Side-chain recognition between an antibody Fv and a Rhodoluna protein

The target is an unannotated protein from Rhodoluna, or possibly one domain of it: MPEPFRISHVVKAPIGVVWNAWTREEELLQWWGPAGLEMSYCAADVKPGGKFHYLMTNEPDANETFEMWGAFDYLEVEPQQRIVFVNYFSDENGGKTRHSMNPDWPLEVKSILTFVEDGDQTLLHLEGAPINAAPHEEELYFQNLESMRIGFGGTFAQLDEHLANALEN

The starting Fv, with VH and VL each numbered sequentially: VH: EVQLVQSGAEVKKPGASVKVSCKASGYDITRHRNHWVRQAPGQGLEWIGGINLRLKRTVYRRKFQGRVTMTADTSTSTVYMELSSLRSEDTAVYYCARIRSFSHSDVWGQGTLVTVSS VL: DVQVTQSPSSLSASVGDRVTITCRSSQSFDKLFVPDPFSWYLHKPGKAPQLLIYEASKRASGVPDRFSGSGSGTDFTLTISSLQPEDFATYYCMQKYARTWTFGQGTKVEIK

Co-folded model of the target and the binder:
């Protein structure tokens, strides 16, 4: 049985601030997503049974526009401790879809995000594994763990920049 | 078409501030992102920072943090960059540019020479 | 901090020559879900920079076929297949990472 994807990150901010960054719609709009795109739609209701639905784009006034819809379905939200969710690429209505650049990627990934207070800093642990996936989809996921670390590295860099700017102001 | 027209050249003394304007036409500055790039004599291009009006977000390169402020006036379709505590090494041509999909800049202003000398 | 190393810093070439310029970034992007945020610019003294290539390999509108971009991950290349008189300029690569942009040092292409 393959080990789940795991990544840890130290955020130089108090746990309450980091919790708000992950749980408030106006916060997620500012930082969430891959480093090469920007969020142009954000709707978030971070509670058990709630949903985070977003659009990442390159700018739309060219002949060719890249769009990446995605969503989280929240299963558990334990204040300043843990968020459990299922994440997937979506359509504009929030339905589950395949990604055009990698259509064999597992449709659903179950993720566990853990917040640990460490003095005036916060340690984040993110764990993920595909669920309800075909064997070839699981194989693609587990063959690409390093690429996922690179991708989340960019996302966490955006979180760090967002929080550093907020604390200085 | 799409154009960015910058304010004219400035001569400043060390310790002063400069505010460069960049008037946009042919696109909506509230739907696009603008950034500023400079080139000192004999040097390469250096990114300073950018502004996203829809998200009310500015991002500055760390070396400029605390000395640079980027703002906009949507009624005149103009973005601004103000650099304070000027030093001789801030002498450069300053360009504004439109960011396309956060990955590249496709439209650039003509440049504004800022000279800092005593 | 992301570092982008461009080489060569300068080169001398004749009209008709094939020119290759490389950039290496200290920070790679995953290829699974996001187009490469890597671009190439041409800059002549007294003029604004001009976009040539975006997303590593896509030619900007109005840019001649002789310009092509390639590469992925950390290594990227601009090729000018047959240098023209108007191509003598300084070329820069640029990578976006997170919310910041980093230019390479530039490559000055001079007439031989």
């Amino acid at each position: 049985m393959p080990e789940p994807f795991r990544i840890s990150h130290v955020v130089k901010a108090p746990i309450g601030v980091v919790w708000n960054a992950w749980t408030r719609e106006e916060e997620l709009l500012q930082w969430w997503g891959p480093a090469g795109l920007e969020m142009s739609y954000c709707a978030a209701d971070v509670k058990p049974g709630g949903k985070f639905h977003y659009l990442m784009t390159n700018e739309p006034d060219a002949n060719e526009t890249f769009e990446m819809w995605g969503a989280f379905d929240y299963l558990e939200v334990e204040p300043q401790q843990r968020i459990v969710f299922v994440n997937y690429f979506s359509d504009e209505n929030g339905g589950k879809t395949r990604h055009s650049m990698n259509p064999d990627w597992p449709l659903e990934v179950k993720s566990i995000l853990t917040f640990v207070e460490d003095g005036d800093q916060t340690l984040l642990h993110l764990e993920g594994a595909p669920i309800n996936a075909a064997p070839h989809e699981e194989e693609l996921y587990f063959q690409n763990l390093e690429s996922m670390r690179i991708g989340f590295g960019g996302t966490f860099a955006q979180l760090d920049e967002h929080l550093a700017n907020a604390l200085e102001n | 078409e799409v154009q960015l027209v910058q304010s004219g050249a400035e001569v400043k003394k060390p310790g002063a501030s400069v505010k460069v304007s960049c008037k946009a036409s042919g696109y909506d500055i509230t739907r696009h992102r603008n950034h500023w790039v400079r080139q000192a004599p004999g040097q390469g291009l250096e990114w300073i920072g950018g502004i996203n009006l829809r998200l009310k977000r500015t991002v500055y390169r760390r070396k400029f943090q605390g000395r640079v402020t980027m703002t906009a006036d949507t009624s005149t379709s103009t973005v601004y960059m103000e650099l304070s505590s000027l030093r001789s090494e801030d002498t450069a041509v300053y360009y504004c540019a439109r960011i396309r999909s956060f990955s590249h800049s496709d439209v650039w202003g003509q440049g504004t020479l800022v000279t800092v000398s005593s | 901090d992301v570092q982008v190393t461009q080489s060569p810093s300068s080169l001398s070439a004749s009209v008709g020559d094939r020119v290759t310029i490389t950039c290496r970034s200290s920070q790679s992007f995953d290829k699974l879900f996001v187009p490469d945020p890597f671009s190439w610019y041409l800059h002549k003294p007294g003029k604004a920079p001009q976009l040539l290539i975006y997303e590593a390999s896509k030619r900007a509108s109005g840019v001649p076929d002789r310009f092509s971009g390639s590469g992925s991950g950390t290594d990227f290349t601009l090729t000018i297949s047959s240098l023209q008189p108007e191509d003598f300029a300084t070329y820069y690569c640029m990578q976006k990472y997170a919310r910041t942009w980093t230019f390479g040092q530039g490559t000055k292409v001079e007439i031989k």

All structures and binding outcomes described here are computed predictions, and none comes from an experiment.

The first mutant, VL p.Pro35Ile, ranks lower than its parent, the starting design. The proline, in CDR-L1, rests against target Phe66, whereas with isoleucine the complex cannot be modelled reliably. Both side chains are nonpolar, so the loss probably reflects the compact shape of the proline ring or the restraint it places on the loop.

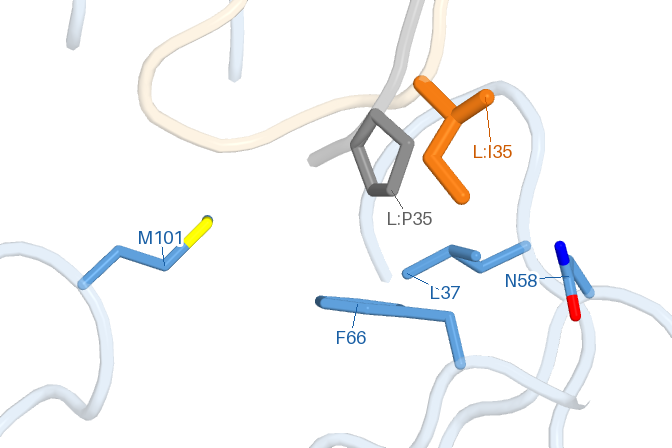
VL p.Pro35Ile, with the old side chain in gray, the new one in orange, and target Leu37, Asn58, Phe66 and Met101 in blue. Here and below, any dashes link polar atoms that lie close in one sampled model; only those that persist from model to model count as bonds in the text.

In the same loop, VL p.Phe33Tyr is predicted to be severely damaging. The parent's phenylalanine lies among target Phe89, His99 and Trp105, and its backbone hydrogen-bonds to that histidine. No dependable binding geometry emerges for the mutant. Tyrosine adds only a hydroxyl, which suggests that this aromatic site lacks either the room or a polar partner for it.

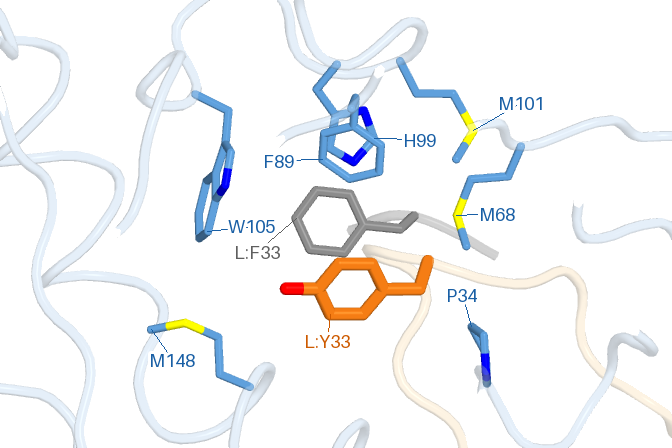
VL p.Phe33Tyr among target Pro34, Met68, Phe89, His99, Met101, Trp105 and Met148.

VL p.Phe33Pro gives a far poorer predicted binder, whose placement on the target is uncertain. Proline cannot supply the broad face that phenylalanine presents to the target's aromatic rings. It may also bend the backbone away from target His99.

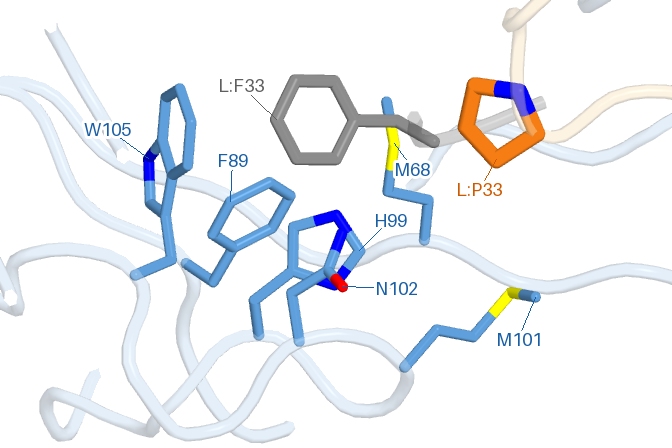
VL p.Phe33Pro with target Met68, Phe89, His99, Met101, Asn102 and Trp105.

With VL p.Arg99Thr, in CDR-L3, predicted affinity is lower. The arginine lies along target Gln158 and Glu161, on a helix, while threonine touches that glutamate and hydrogen-bonds to it through both side chain and backbone. Elsewhere, the VL Leu32 backbone gains a hydrogen bond to target Asn102, but VH Leu55 loses its backbone bond to target Gln30 and VH Arg57 its salt bridge to target Glu38. The new hydrogen bonds apparently do not repay what is lost.

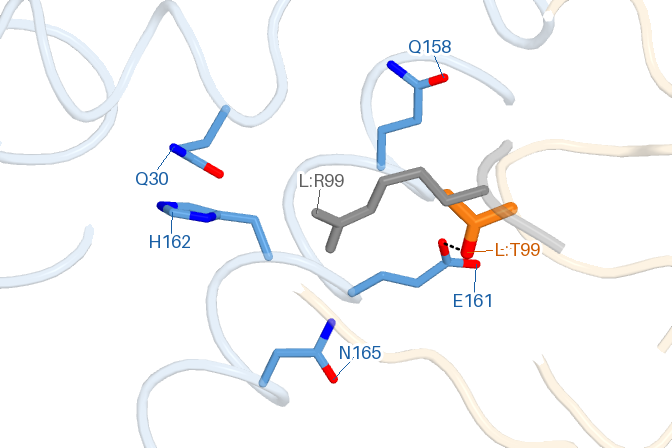
VL p.Arg99Thr with target Gln30, Gln158, Glu161, His162 and Asn165.

VL p.Phe33Asn ranks far below the parent and yields no trustworthy model of the complex. A small polar amide is presumably a poor substitute for a ring nestled against target Phe89 and Trp105. Taken with the tyrosine and proline mutants, it points to a site that selects for both the shape and the nonpolar character of phenylalanine.

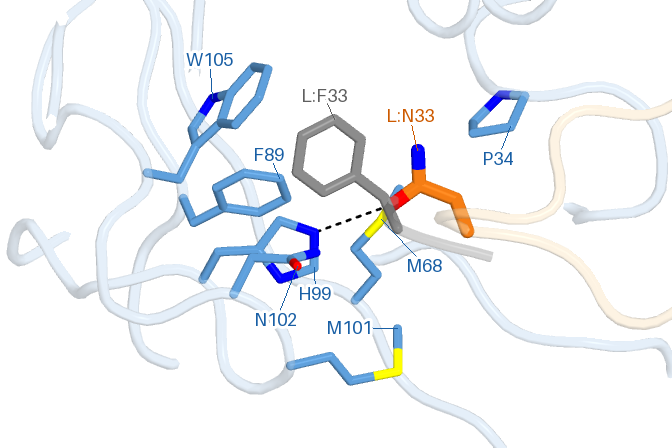
VL p.Phe33Asn among target Pro34, Met68, Phe89, His99, Met101, Asn102 and Trp105.

The edit VL p.Arg99Ser is expected to hurt. Serine only grazes target Gln158 and Glu161, where arginine has steady contact. As with threonine, the VL Leu32 backbone bond to target Asn102 appears and the salt bridge from VH Arg57 to target Glu38 disappears. A short hydroxyl side chain seems unable to replace the reach or charge of arginine, and the starting design remains the parent.

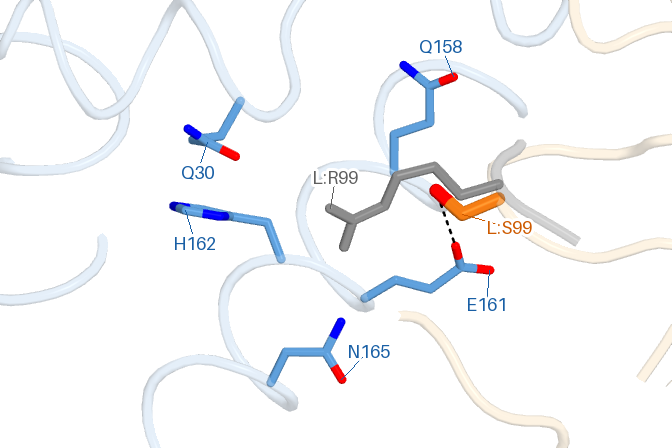
VL p.Arg99Ser with target Gln30, Gln158, Glu161, His162 and Asn165.

VL p.Asp30Ser, in CDR-L1, ranks higher and becomes the parent. The aspartate sits against target Gly151 with no salt bridge to the target to offset its charge. Serine hydrogen-bonds to the backbone of target Ser147 and fits against that residue and Ile150, so a small, neutral polar group appears to suit this helical surface.

Other contacts rearrange as well. The VL Leu32 backbone bonds to target Asn102, and VL Arg99 pairs with target Glu38. Hydrogen bonds from VH Asn52 to target Glu38 and from VL Lys96 to the target Ala35 backbone are lost, as is the contact of VH Ser101 with target Asn58.

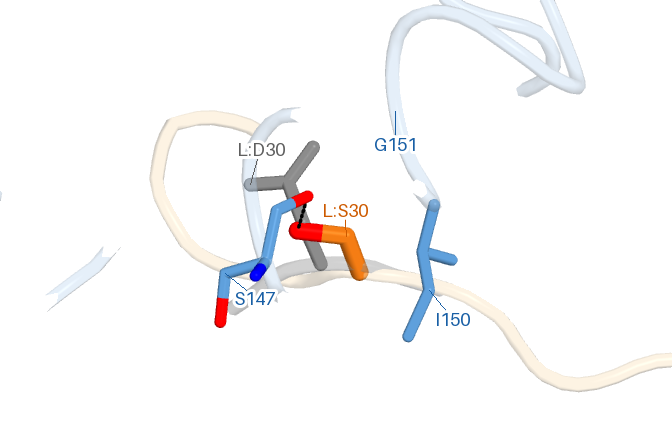
VL p.Asp30Ser beside target Ser147, Ile150 and Gly151.

VL p.Lys96Tyr, in CDR-L3, is predicted to be advantageous and is carried forward. In the parent, the lysine does little more than brush target Glu38. Tyrosine lies against target Ala35 and Gly36, whose minimal side chains plausibly leave a stretch of loop that a flat ring can cover. VH His32 also comes into contact with target Glu59, and VH Asn52 recovers its hydrogen bond to target Glu38.

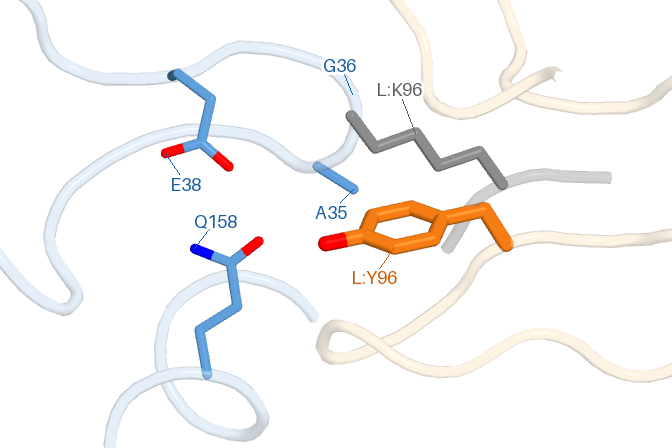
VL p.Lys96Tyr with target Ala35, Gly36, Glu38 and Gln158.

The double mutant VH p.Leu55Lys + p.His104Ser ranks about level with the parent and is not retained. In CDR-H2, the lysine keeps leucine's contacts with target Leu29 and Gln30, adding a salt bridge to target Glu38 and hydrogen bonds to the backbone of target Leu29 and Met39. In CDR-H3, the serine hydrogen-bonds to target Glu64, where histidine has no stable partner. However, VH His32 leaves target Glu59, and VH Asn52 and Arg54 lose their bonds to target Glu38 and Met39, respectively. Gains and losses may cancel, though the effect of either edit alone is unknown.

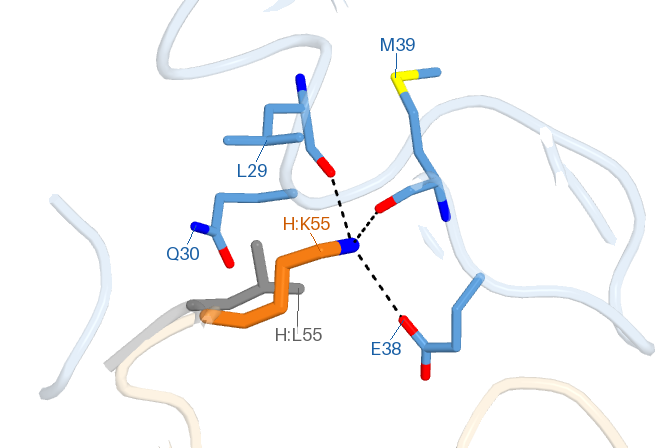
VH p.Leu55Lys with target Leu29, Gln30, Glu38 and Met39.

For VH p.Thr58Lys + VL p.Arg99Asn, predicted affinity is much lower. In CDR-H2, the threonine's backbone hydrogen bond to target Asn165 gives way to a contact between lysine and target Leu167. The parent's VL Arg99 hydrogen-bonds to the backbone of target Gln30 and Trp31 while lying along Gln158, whereas asparagine engages only target Ala157, touching it and bonding to its backbone. VH Arg33 loses its salt bridges to target Glu38 and Glu59, which pair with VH Arg54 and Arg100, respectively. Shortening VL Arg99 is a plausible cause, given the threonine and serine mutants, but this pair does not separate the two edits.

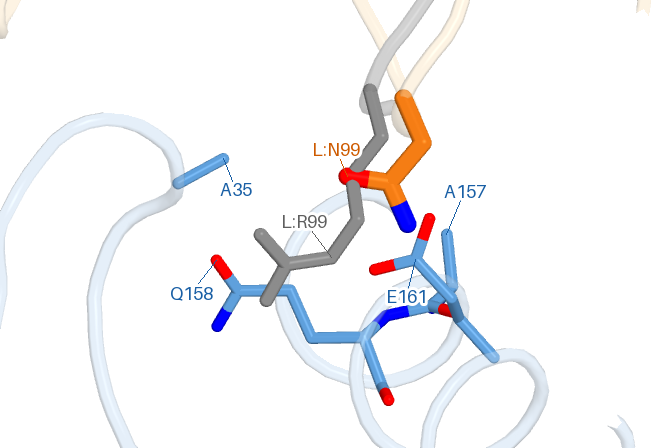
VL p.Arg99Asn, with the parent binder overlaid on the mutant's pose, beside target Ala35, Ala157, Gln158 and Glu161.

VH p.Asn52Lys, in CDR-H2, is predicted to be tolerated without clear benefit, so the parent stands. A salt bridge replaces the hydrogen bond to target Glu38, while VH Arg57 gains contact with target Gln30 and VH His32 loses it with target Glu59. With VH Arg33 already paired to target Glu38, another positive charge may have little to add.

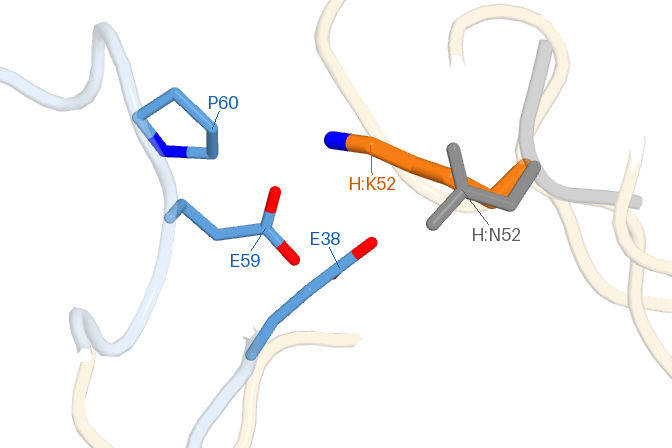
VH p.Asn52Lys with target Glu38, Glu59 and Pro60.

In CDR-L3, VL p.Ala98Glu is expected to hurt greatly. The alanine sits against target Ala157, and with glutamate the Fv cannot be placed with any certainty. So close an approach to the helix probably leaves no room for a longer, charged side chain, and nearby target Glu161 may repel it.

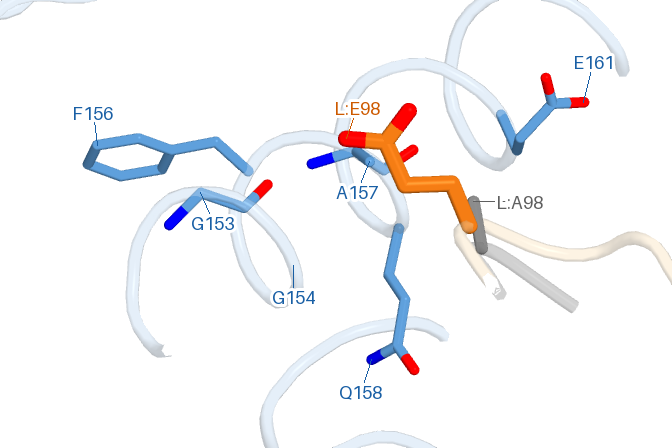
VL p.Ala98Glu, with the mutant overlaid on the parent's pose, beside target Gly153, Gly154, Phe156, Ala157, Gln158 and Glu161.

VH p.Ser103Tyr, in CDR-H3, ranks far lower. Serine scarcely reaches target Gly36, whereas tyrosine lies across target Gly36, Leu37 and Glu38 and hydrogen-bonds to their backbone. VH Arg57 also gains a bond to target Gln30, while VH Arg54 loses its bond to the target Met39 backbone and VH Phe102 its contact with target Gly36. These contacts do not readily explain so large a fall, although the ring may crowd its neighbors.

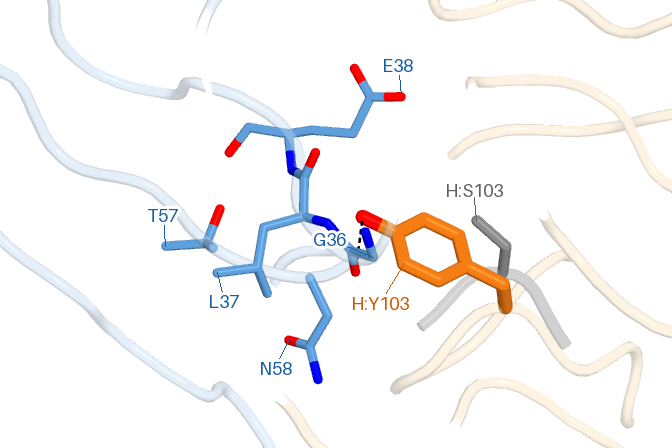
VH p.Ser103Tyr with target Gly36, Leu37, Glu38, Thr57 and Asn58.

The mutant VL p.Ser30His is a much poorer predicted binder. Serine tucks against target Ser147 and Ile150 and bonds to the helix backbone, but histidine gives no reliable structure of the complex. Its ring is probably too large for the space. Since serine also outranks aspartate, both size and charge seem to matter here.

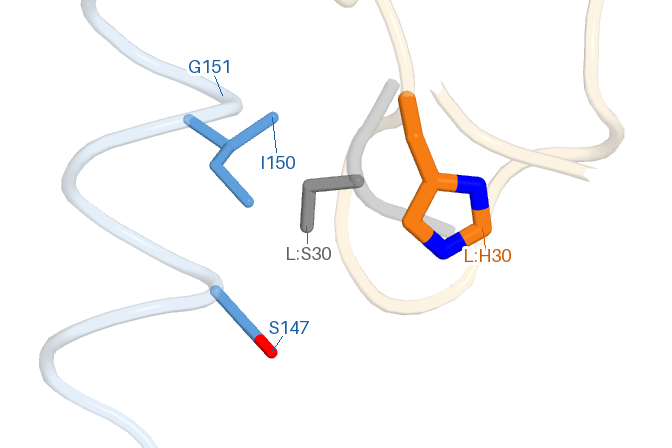
VL p.Ser30His beside target Ser147, Ile150 and Gly151.

VL p.Tyr97Val, in CDR-L3, is predicted to be strongly damaging. Tyrosine covers target Gly154 and Ala157, while valine makes no lasting contact with the target. VH His32 and Arg33 both lose their hold on target Glu59, and VH Leu55 trades its backbone bond to target Gln30 for a contact with target Glu38. The small residues of the helix likely offer a shallow surface that a ring can reach and a short, branched side chain cannot.

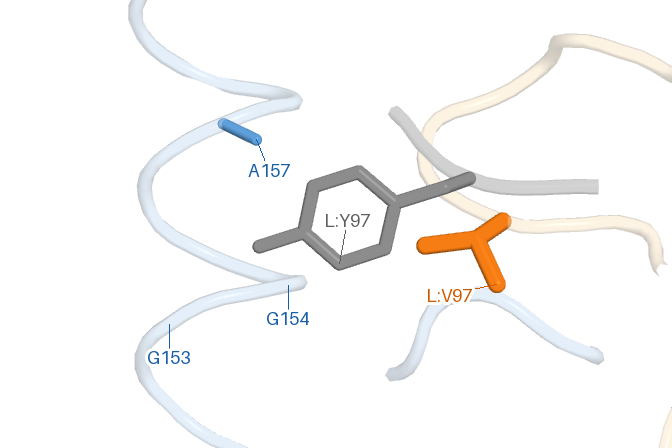
VL p.Tyr97Val with target Gly153, Gly154 and Ala157.

VH p.Thr58Lys + p.Ser103Gly gives a better predicted binder, and both edits pass into the parent. Lysine keeps the backbone hydrogen bond that threonine makes to target Asn165, and glycine gives up serine's faint contact with target Gly36. VH Asn52 loses its bond to target Glu38, and VH Phe102 its contact with target Gly36. The contacts therefore do not account for the gain. Glycine may let CDR-H3 relax, and lysine may complement the target's acidic surface, but neither edit can be credited alone.

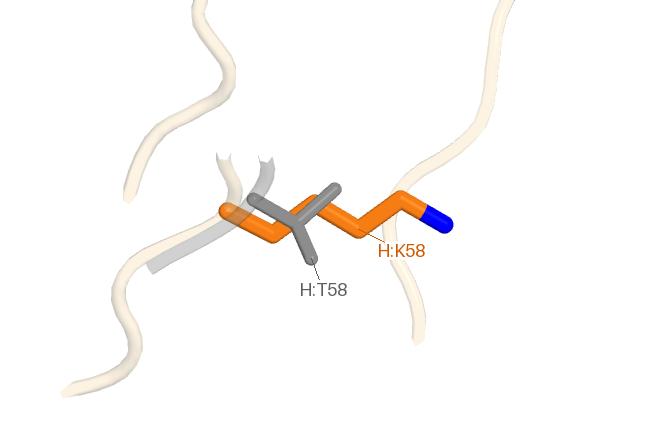
VH p.Thr58Lys, with no target residue near enough to be drawn.

VL p.Arg99Asn, now as a single edit, ranks far below the parent. Arginine bonds to the backbone of target Gln30 and lies along target Gln158, while asparagine only skims target Gly36, Gln158 and Glu161. The Fv shifts on the target, with VH Arg33 leaving target Glu38 and VH Leu55 leaving target Leu29. New salt bridges join VH Arg31 to target Glu38 and VH Arg98 to target Asp61, and VH Ser101 bonds to the target Gly36 backbone, apparently without making up the loss. Every shorter residue tried at VL position 99 ranks lower, which suggests that arginine's reach helps seat the Fv.

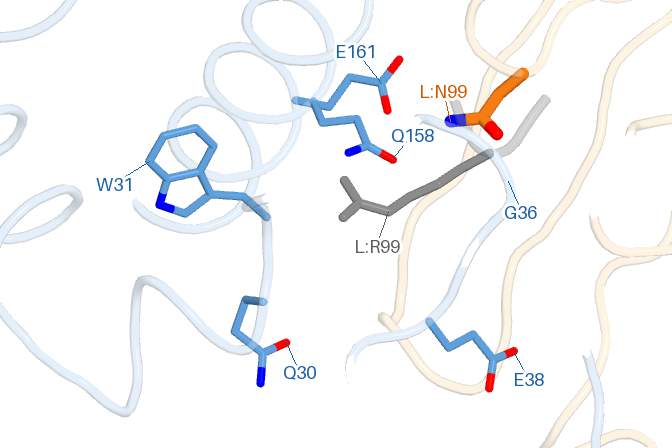
VL p.Arg99Asn with target Gln30, Trp31, Gly36, Glu38, Gln158 and Glu161.

The best design overall carries VH p.Thr58Lys + p.Ser103Gly and VL p.Asp30Ser + p.Lys96Tyr. It ranks far higher than the starting design, and its interface is predicted with confidence. Its sequence is: VH: EVQLVQSGAEVKKPGASVKVSCKASGYDITRHRNHWVRQAPGQGLEWIGGINLRLKRKVYRRKFQGRVTMTADTSTSTVYMELSSLRSEDTAVYYCARIRSFGHSDVWGQGTLVTVSS VL: DVQVTQSPSSLSASVGDRVTITCRSSQSFSKLFVPDPFSWYLHKPGKAPQLLIYEASKRASGVPDRFSGSGSGTDFTLTISSLQPEDFATYYCMQYYARTWTFGQGTKVEIK

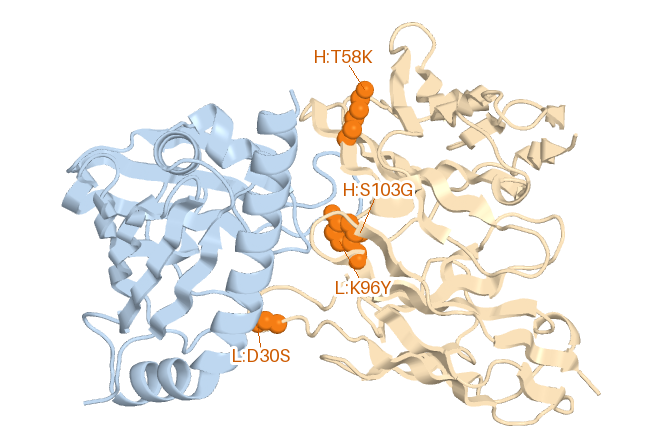
The whole final complex, with the target in pale blue, the binder in pale orange, and the side chains that differ from the start as orange spheres.

The predictions favor a CDR-L1 that fits the target's nonpolar surface closely, with VL Phe33 among target Phe89, His99 and Trp105, and VL Pro35 against target Phe66 and Met101. At VL position 30 they favor a small, neutral serine that can bond to the backbone of target Ser147. In CDR-L3, they favor tyrosine rings at VL positions 96 and 97 over target Gly36 and Gly154, a small VL Ala98 against target Ala157, and a long VL Arg99 spanning target Gln30 and Gln158.

On the VH side, the favored design meets the target's acidic residues with arginines: VH Arg33 and Arg57 at target Glu38, VH Arg100 at target Glu59, and VH Arg31 at target Asp61. VH Lys58 and Gly103 are favored as a pair, whereas mutants with a further lysine at target Glu38 show no clear predicted gain. The predictions argue against replacing VL Phe33 or Pro35, shortening VL Tyr97 or Arg99, placing bulk or negative charge at VL positions 30 and 98, and putting a large ring at VH position 103, even when it makes new hydrogen bonds.